# Mutational analysis of a minibinder against a DUF3168 domain protein

The target is a DUF3168 domain-containing protein from Eubacteriales, and the sequence used here may represent one domain of it.

Target sequence: MIDIIPTIADMLADIGTVELQFPDTTADFPVITLSEIANQSDTVLHGAERLSVITVQIDVWDKADTPAVVAEMSARISAVMVSKGFRRIFGQMMPDGELQRKCMRFSAKIDELNHRVYSP

The starting design is a helical minibinder of 70 residues.

Starting sequence: MEKEYVTKEEKYEGAKELLKESGGKNKEIKLLLANFVDDFLPDEEMTKEDFEDVLEAFRKRMKKILEEEQ

The site on the target runs from a loop (Asp65, Thr66, Pro67) along a helix bearing Ala68, Ala71, Glu72, Ser74, Ala75, Arg76 and Ala79. Nearby strands contribute Arg88, Met93 and Lys102. The binder faces this surface with its second and third helices.

All structures and binding effects here are model predictions, and experiments might show something different. Each design is made from, and compared with, the current lead, which is initially the starting design. Mutations always refer to the binder.

## D53N

Asp53, on the binder's third helix, hydrogen bonds to the target's Thr66 and packs against it. Our read on D53N is a probable loss in affinity.

Asn53 keeps the hydrogen bond but loses the packing, while the binder's Asn35 gains a hydrogen bond to the backbone of target Ala75. Asparagine is close to aspartate in size but uncharged, and these small shifts do not clearly explain the result. The starting design remains the lead.

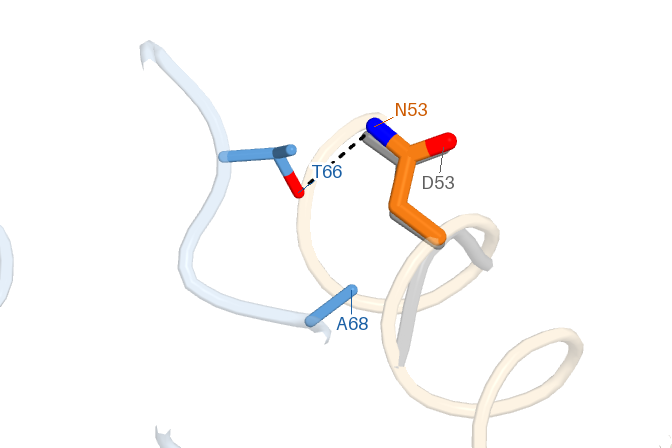
D53N near target Thr66 and Ala68, with the old side chain in gray, the new one in orange and target residues in blue. Throughout, dashed lines are the polar contacts of just the one model drawn; the text counts only contacts that most of the models share.

## V37A and D38Q

Both positions lie on the second helix, where Val37 has no persistent target contact and Asp38 only grazes the target's Arg88. Given this pair, the model would expect greatly diminished binding.

The variant cannot be placed on the target with confidence. Direct contacts explain little here. Alanine may give the binder's fold less support, or glutamine may forfeit a longer-range attraction to Arg88. Neither mutation is kept.

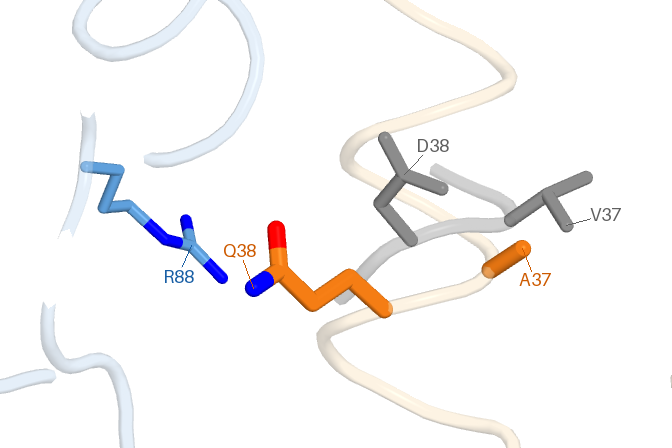
V37A and D38Q, shown with target Arg88.

## F58W

Phe58, on the third helix, lies against Ala71, Glu72 and Ala75 of the target helix. The predicted change in binding for F58W is a large decrease.

No reliable binding mode emerges. The small target alanines probably leave a shallow surface that suits a phenyl ring, whereas the larger indole may hold the helices apart. Phe58 stays.

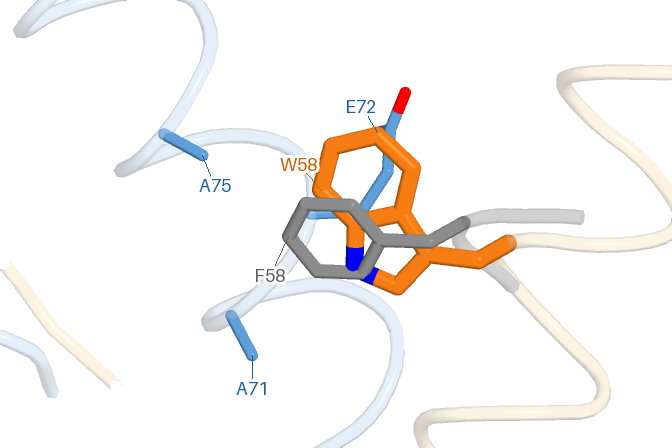
F58W beside target Ala71, Glu72 and Ala75.

## F40L, D50Y and R61F

The binder's Phe40 packs against target Ala71 and Met93, and its Asp50 against Pro67. Its Arg61 rests on target Glu72 and Arg76, forming a salt bridge with the former despite the like charge of the latter. Together, these mutations are predicted to weaken affinity sharply.

The modelled complex becomes uncertain. The design removes an aromatic ring, adds bulk beside the target loop and gives up the salt bridge, and any of these could be responsible. All three are discarded.

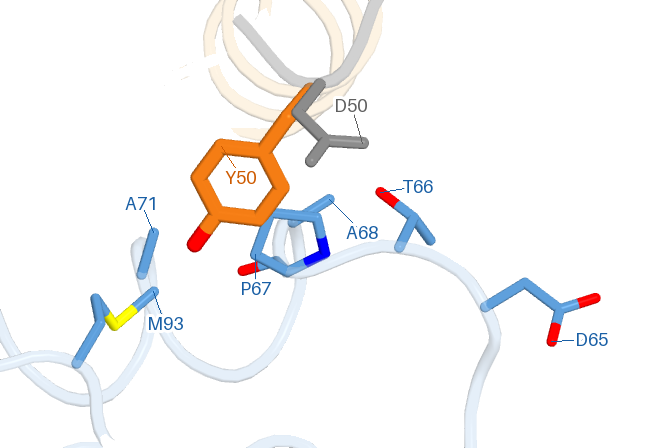
D50Y, with the variant laid onto the earlier design's pose, near target Asp65, Thr66, Pro67 and Ala68.

## N35A, F40Y and D53A

On the second helix, Asn35 touches target Ala75 and Ser78, and Phe40 touches Ala71 and Met93. On the third, Asp53 hydrogen bonds to target Thr66. We read this combination as a probable gain in affinity.

Tyr40 retains the ring's packing and adds a hydrogen bond to target Lys102. Ala35 still touches Ala75, and Ala53 packs against Thr66 without a hydrogen bond. The new hydroxyl and alanine's preference for helices may both help, although this design cannot apportion the credit. It becomes the current lead.

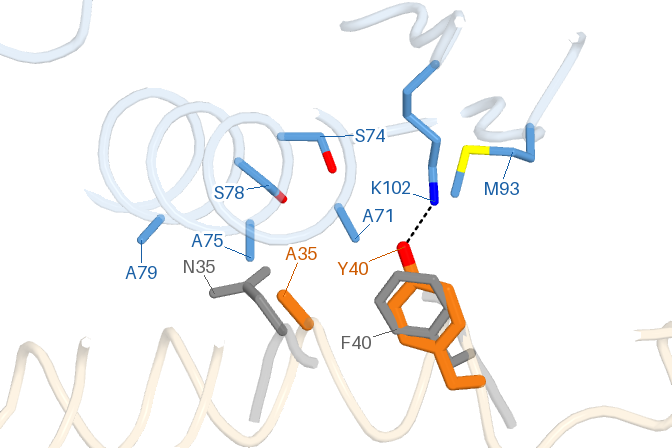
F40Y and N35A among target Ala71, Ala75, Ser78, Met93 and Lys102.

## A57L

Ala57, on the third helix, sits against the target's Ala68 and Glu72. With A57L, the model would expect binding to be much diminished.

The variant finds no convincing position on the target. The helices probably approach closely enough here to admit a methyl group but not a leucine side chain. The lead keeps Ala57.

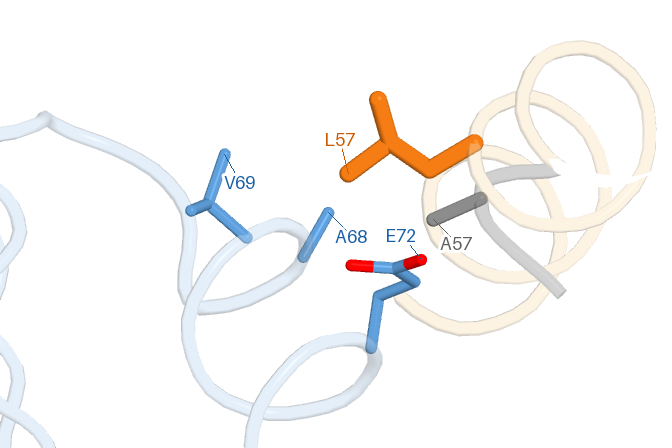
A57L facing target Ala68, Val69 and Glu72.

## R61H

Arg61 packs against the target's Glu72 and Arg76 and forms a salt bridge with Glu72. For R61H, the computed change in binding is a large decrease.

His61 packs against and hydrogen bonds to both residues, but the salt bridge is gone. Elsewhere, the binder's Tyr40 loses its hydrogen bond to Lys102, while its Asp39 gains packing against Arg88. A shorter, mostly neutral side chain seems a poor substitute for the charge pair, even though it relieves the repulsion from Arg76. Arg61 is retained.

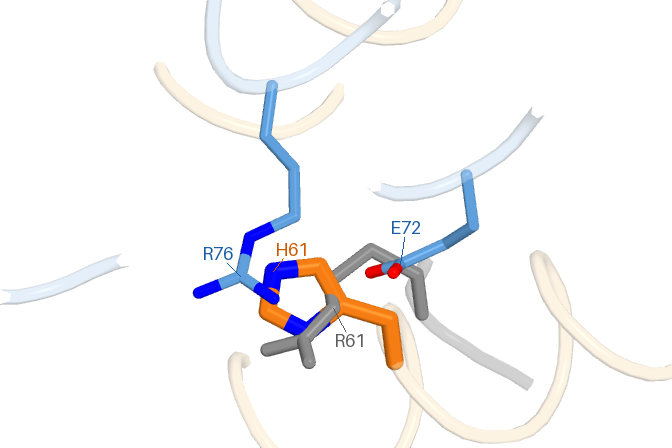
R61H with target Glu72 and Arg76.

## Y40F

Tyr40 packs against target Ala71 and Met93 and hydrogen bonds to Lys102. Y40F, which restores the starting residue, is predicted to weaken affinity for the target.

In this background, Phe40 holds no steady contact with the target. The reversion isolates the hydroxyl and suggests that its bond to Lys102 also helps seat the ring. This supports a role for F40Y in the earlier predicted gain, and Tyr40 stays.

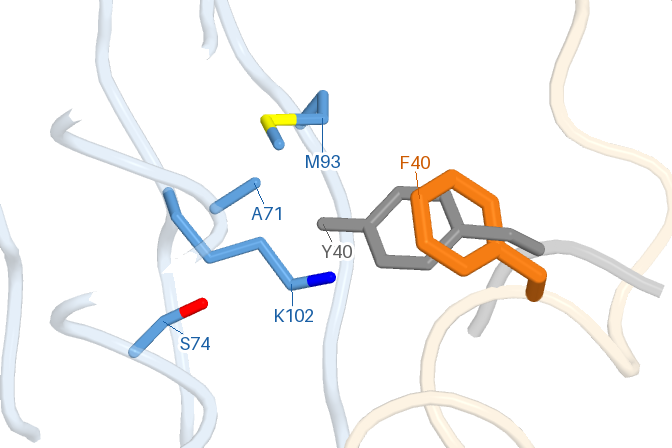
Y40F near target Ala71, Ser74, Met93 and Lys102.

## V54I

Val54, on the third helix, packs against the target's Pro67 and Ala71. Our read on V54I is that affinity probably rises.

Ile54 touches the same residues. It keeps valine's branched shape and adds one carbon, which probably fills the nonpolar space at the start of the target helix more completely. This design becomes the current lead.

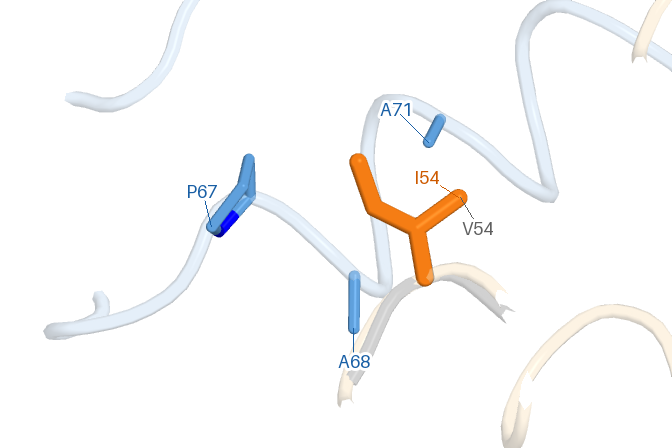
V54I against target Pro67, Ala68 and Ala71.

## A53Y and F58I

In the current lead, Ala53 only brushes target Thr66 and Ala68, while Phe58 covers Ala71, Glu72 and Ala75. Given both mutations, the model would expect severely diminished binding.

It offers no dependable arrangement of the two proteins. Tyrosine may crowd the target loop, and isoleucine may fail to reproduce the flat face of Phe58, but the effects cannot be separated. Neither is carried forward.

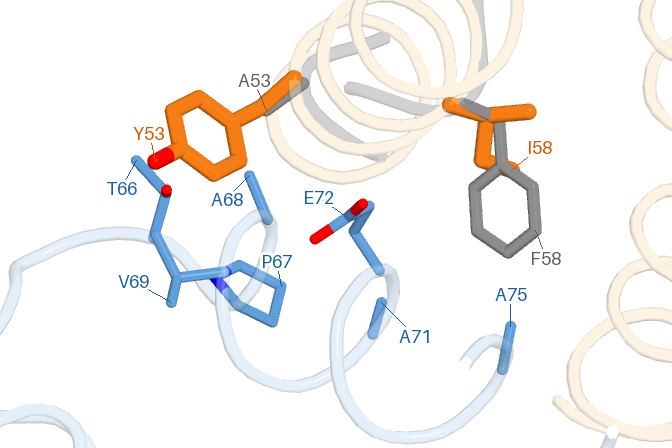
A53Y and F58I, with the variant laid onto the earlier design's pose, near target Thr66, Ala68, Ala71, Glu72 and Ala75.

## I54F

Ile54 occupies the space beside target Pro67 and Ala71. The predicted effect of I54F on binding is a steep decrease.

The variant has no well-defined placement. Since the step from valine to isoleucine is favorable, the likely explanation is limited room: one extra carbon fits, but a rigid ring does not. Ile54 remains.

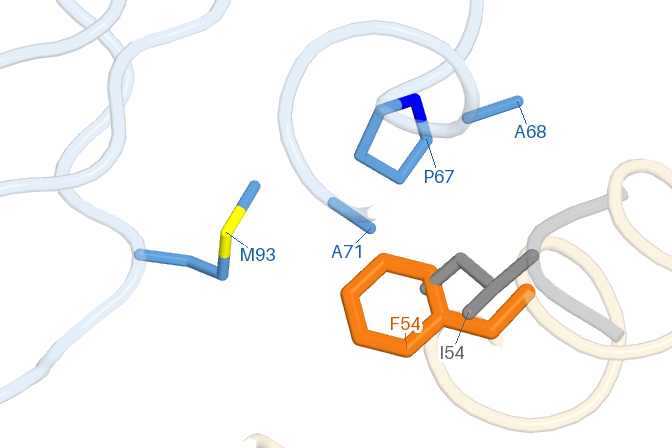
I54F near target Pro67, Ala68, Ala71 and Met93.

## L31E and E44S

Leu31, on the second helix, touches target Ala79, and the binder's loop residue Glu44 makes no lasting target contact. These mutations are predicted to leave affinity about as it is.

Glu31 still packs against Ala79, and Ser44 also stays clear of the target. Position 31 lies at the edge of the site, where glutamate's carbon chain can plausibly make the contact while its charge faces solvent. The lead is unchanged.

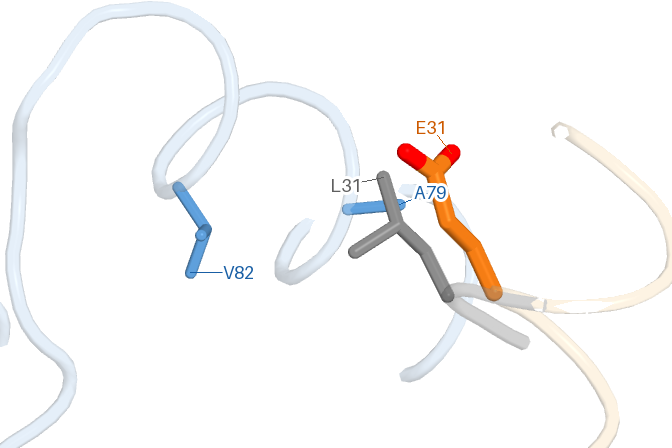
L31E beside target Ala79 and Val82.

## D39R and I54W

The binder's Asp39 forms salt bridges with target Arg88 and Lys102, and its Ile54 packs against Pro67 and Ala71. We read D39R with I54W as a probable heavy loss in affinity.

The model cannot settle on a bound structure. Arginine would bring positive charge to an already positive patch, and tryptophan is larger than the phenylalanine that fared poorly at position 54. Either could suffice, and both are dropped.

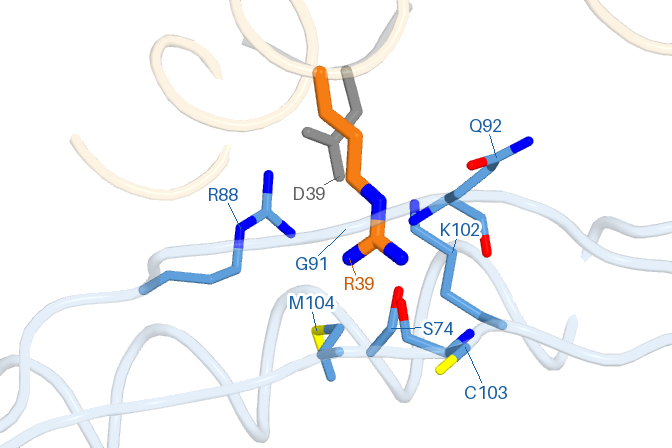
D39R, with the variant laid onto the earlier design's pose, near target Ser74, Arg88 and Lys102.

## D43N and E45P

Asp43 and Glu45 lie in the loop between the binder's second and third helices, and neither engages the target consistently. Given this pair, the model would expect essentially unaltered binding.

Asn43 and Pro45 likewise stay off the interface, so the loop appears to tolerate both the lost charges and the stiffer backbone. The design does not replace the lead.

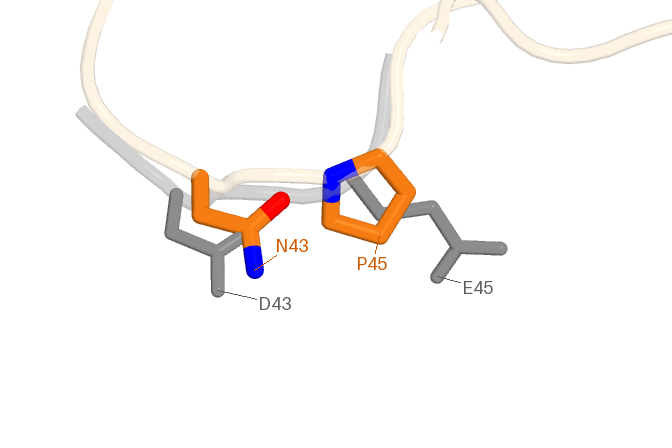
D43N and E45P, with no target residue close enough to be drawn.

## E45P and L55V

Neither Glu45 in the binder's loop nor Leu55 on its third helix has a stable target contact. The computed change in binding for E45P with L55V is an increase.

Pro45 and Val55 form no such contacts either, so the interface does not explain the result. E45P made little difference alongside D43N, which hints that Val55 contributes, perhaps by adjusting the binder's internal packing. L55V is not tested alone, however. Both mutations enter the current lead.

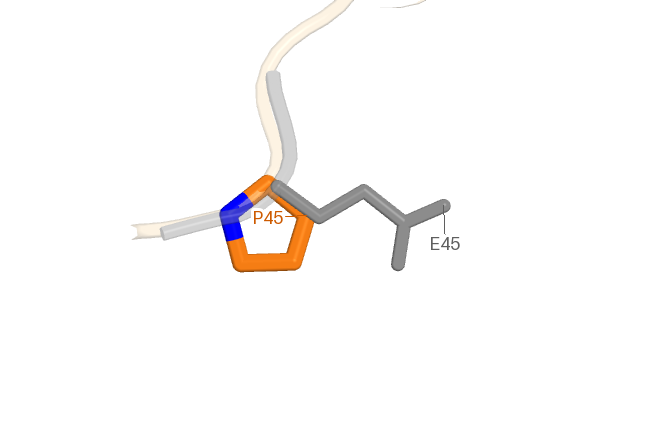
E45P, with no target residue near enough to be shown.

## A57K

Ala57 packs against target Ala68 and Glu72. A57K is predicted to weaken affinity greatly.

No credible complex is obtained. Although lysine could in principle pair with Glu72, it fares as poorly as leucine, which suggests that size is the constraint at this position. Ala57 is kept.

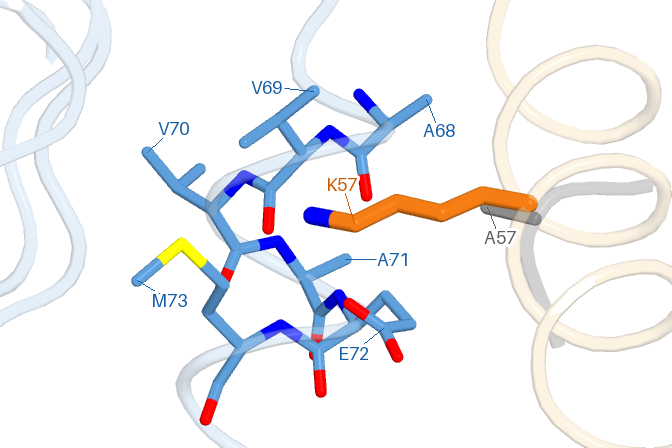
A57K, with the variant laid onto the earlier design's pose, near target Ala68, Ala71 and Glu72.

## L31R, F58Y and R61E

The binder's Leu31 touches target Ala79, its Phe58 lies on Ala71, Glu72 and Ala75, and its Arg61 pairs with Glu72 while packing against Arg76. Our read on this combination is a probable major loss in affinity.

The binder's position is again unresolved. Glu61 would face the like charge of Glu72, and the hydroxyl of Tyr58 might be buried without a partner. The part played by Arg31 is unknown. The lead stands.

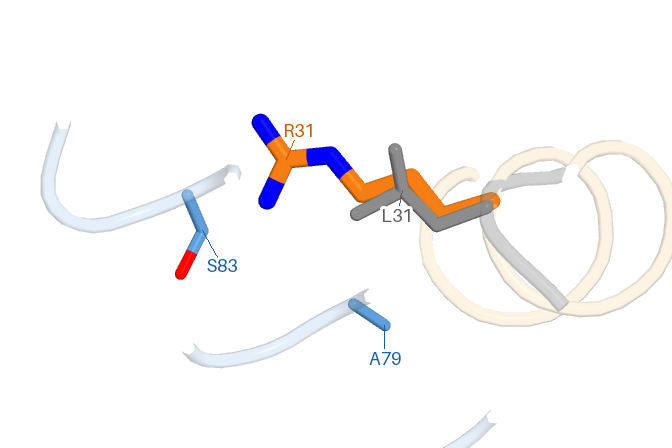
L31R, with the variant laid onto the earlier design's pose, near target Ala79 and Ser83.

## The final design

The best design overall carries N35A, F40Y, E45P, D53A, V54I and L55V. It is predicted to bind far better than the starting design, and its interface is modelled with confidence.

Final sequence: MEKEYVTKEEKYEGAKELLKESGGKNKEIKLLLAAFVDDYLPDEPMTKEDFEAIVEAFRKRMKKILEEEQ

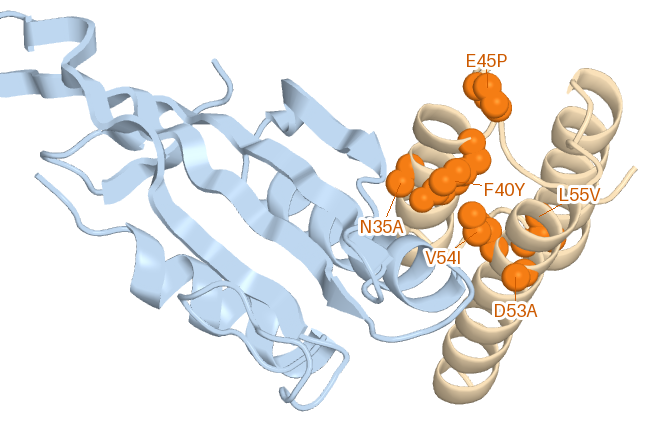
The whole final complex, with the target in pale blue, the binder in pale orange and the side chains that differ from the start as orange spheres.

## What the target wants from a binder

The predictions favor closely fitted nonpolar side chains along the target's alanine-rich helix. On the binder, this means isoleucine at 54 against Pro67 and Ala71, alanine at 57 against Ala68 and Glu72, and phenylalanine at 58 over Ala71, Glu72 and Ala75. The binder's Leu32 and Ala35 extend this surface around target Ala75, and its Asp50 rests on Pro67, although none of those three positions is tested alone.

Around this core, the predictions favor polar groups matched to the target's charges. Tyrosine at 40 packs against Ala71 and Met93 while bonding to Lys102, and arginine at 61 pairs with Glu72. Aspartate at 39 complements Arg88 and Lys102, though its importance is inferred from those contacts and one combined design.

The main things to avoid are aromatic rings at 54, large side chains at 57, tryptophan at 58, and loss of the hydroxyl at 40 or the positive charge at 61. Changing Val37 and Asp38 together is also disfavored, despite their scant target contact. Binder position 31 accepts glutamate, and loop positions 43 to 45 tolerate the substitutions tried. Pro45 with Val55 shows that residues away from the interface can also improve predicted binding.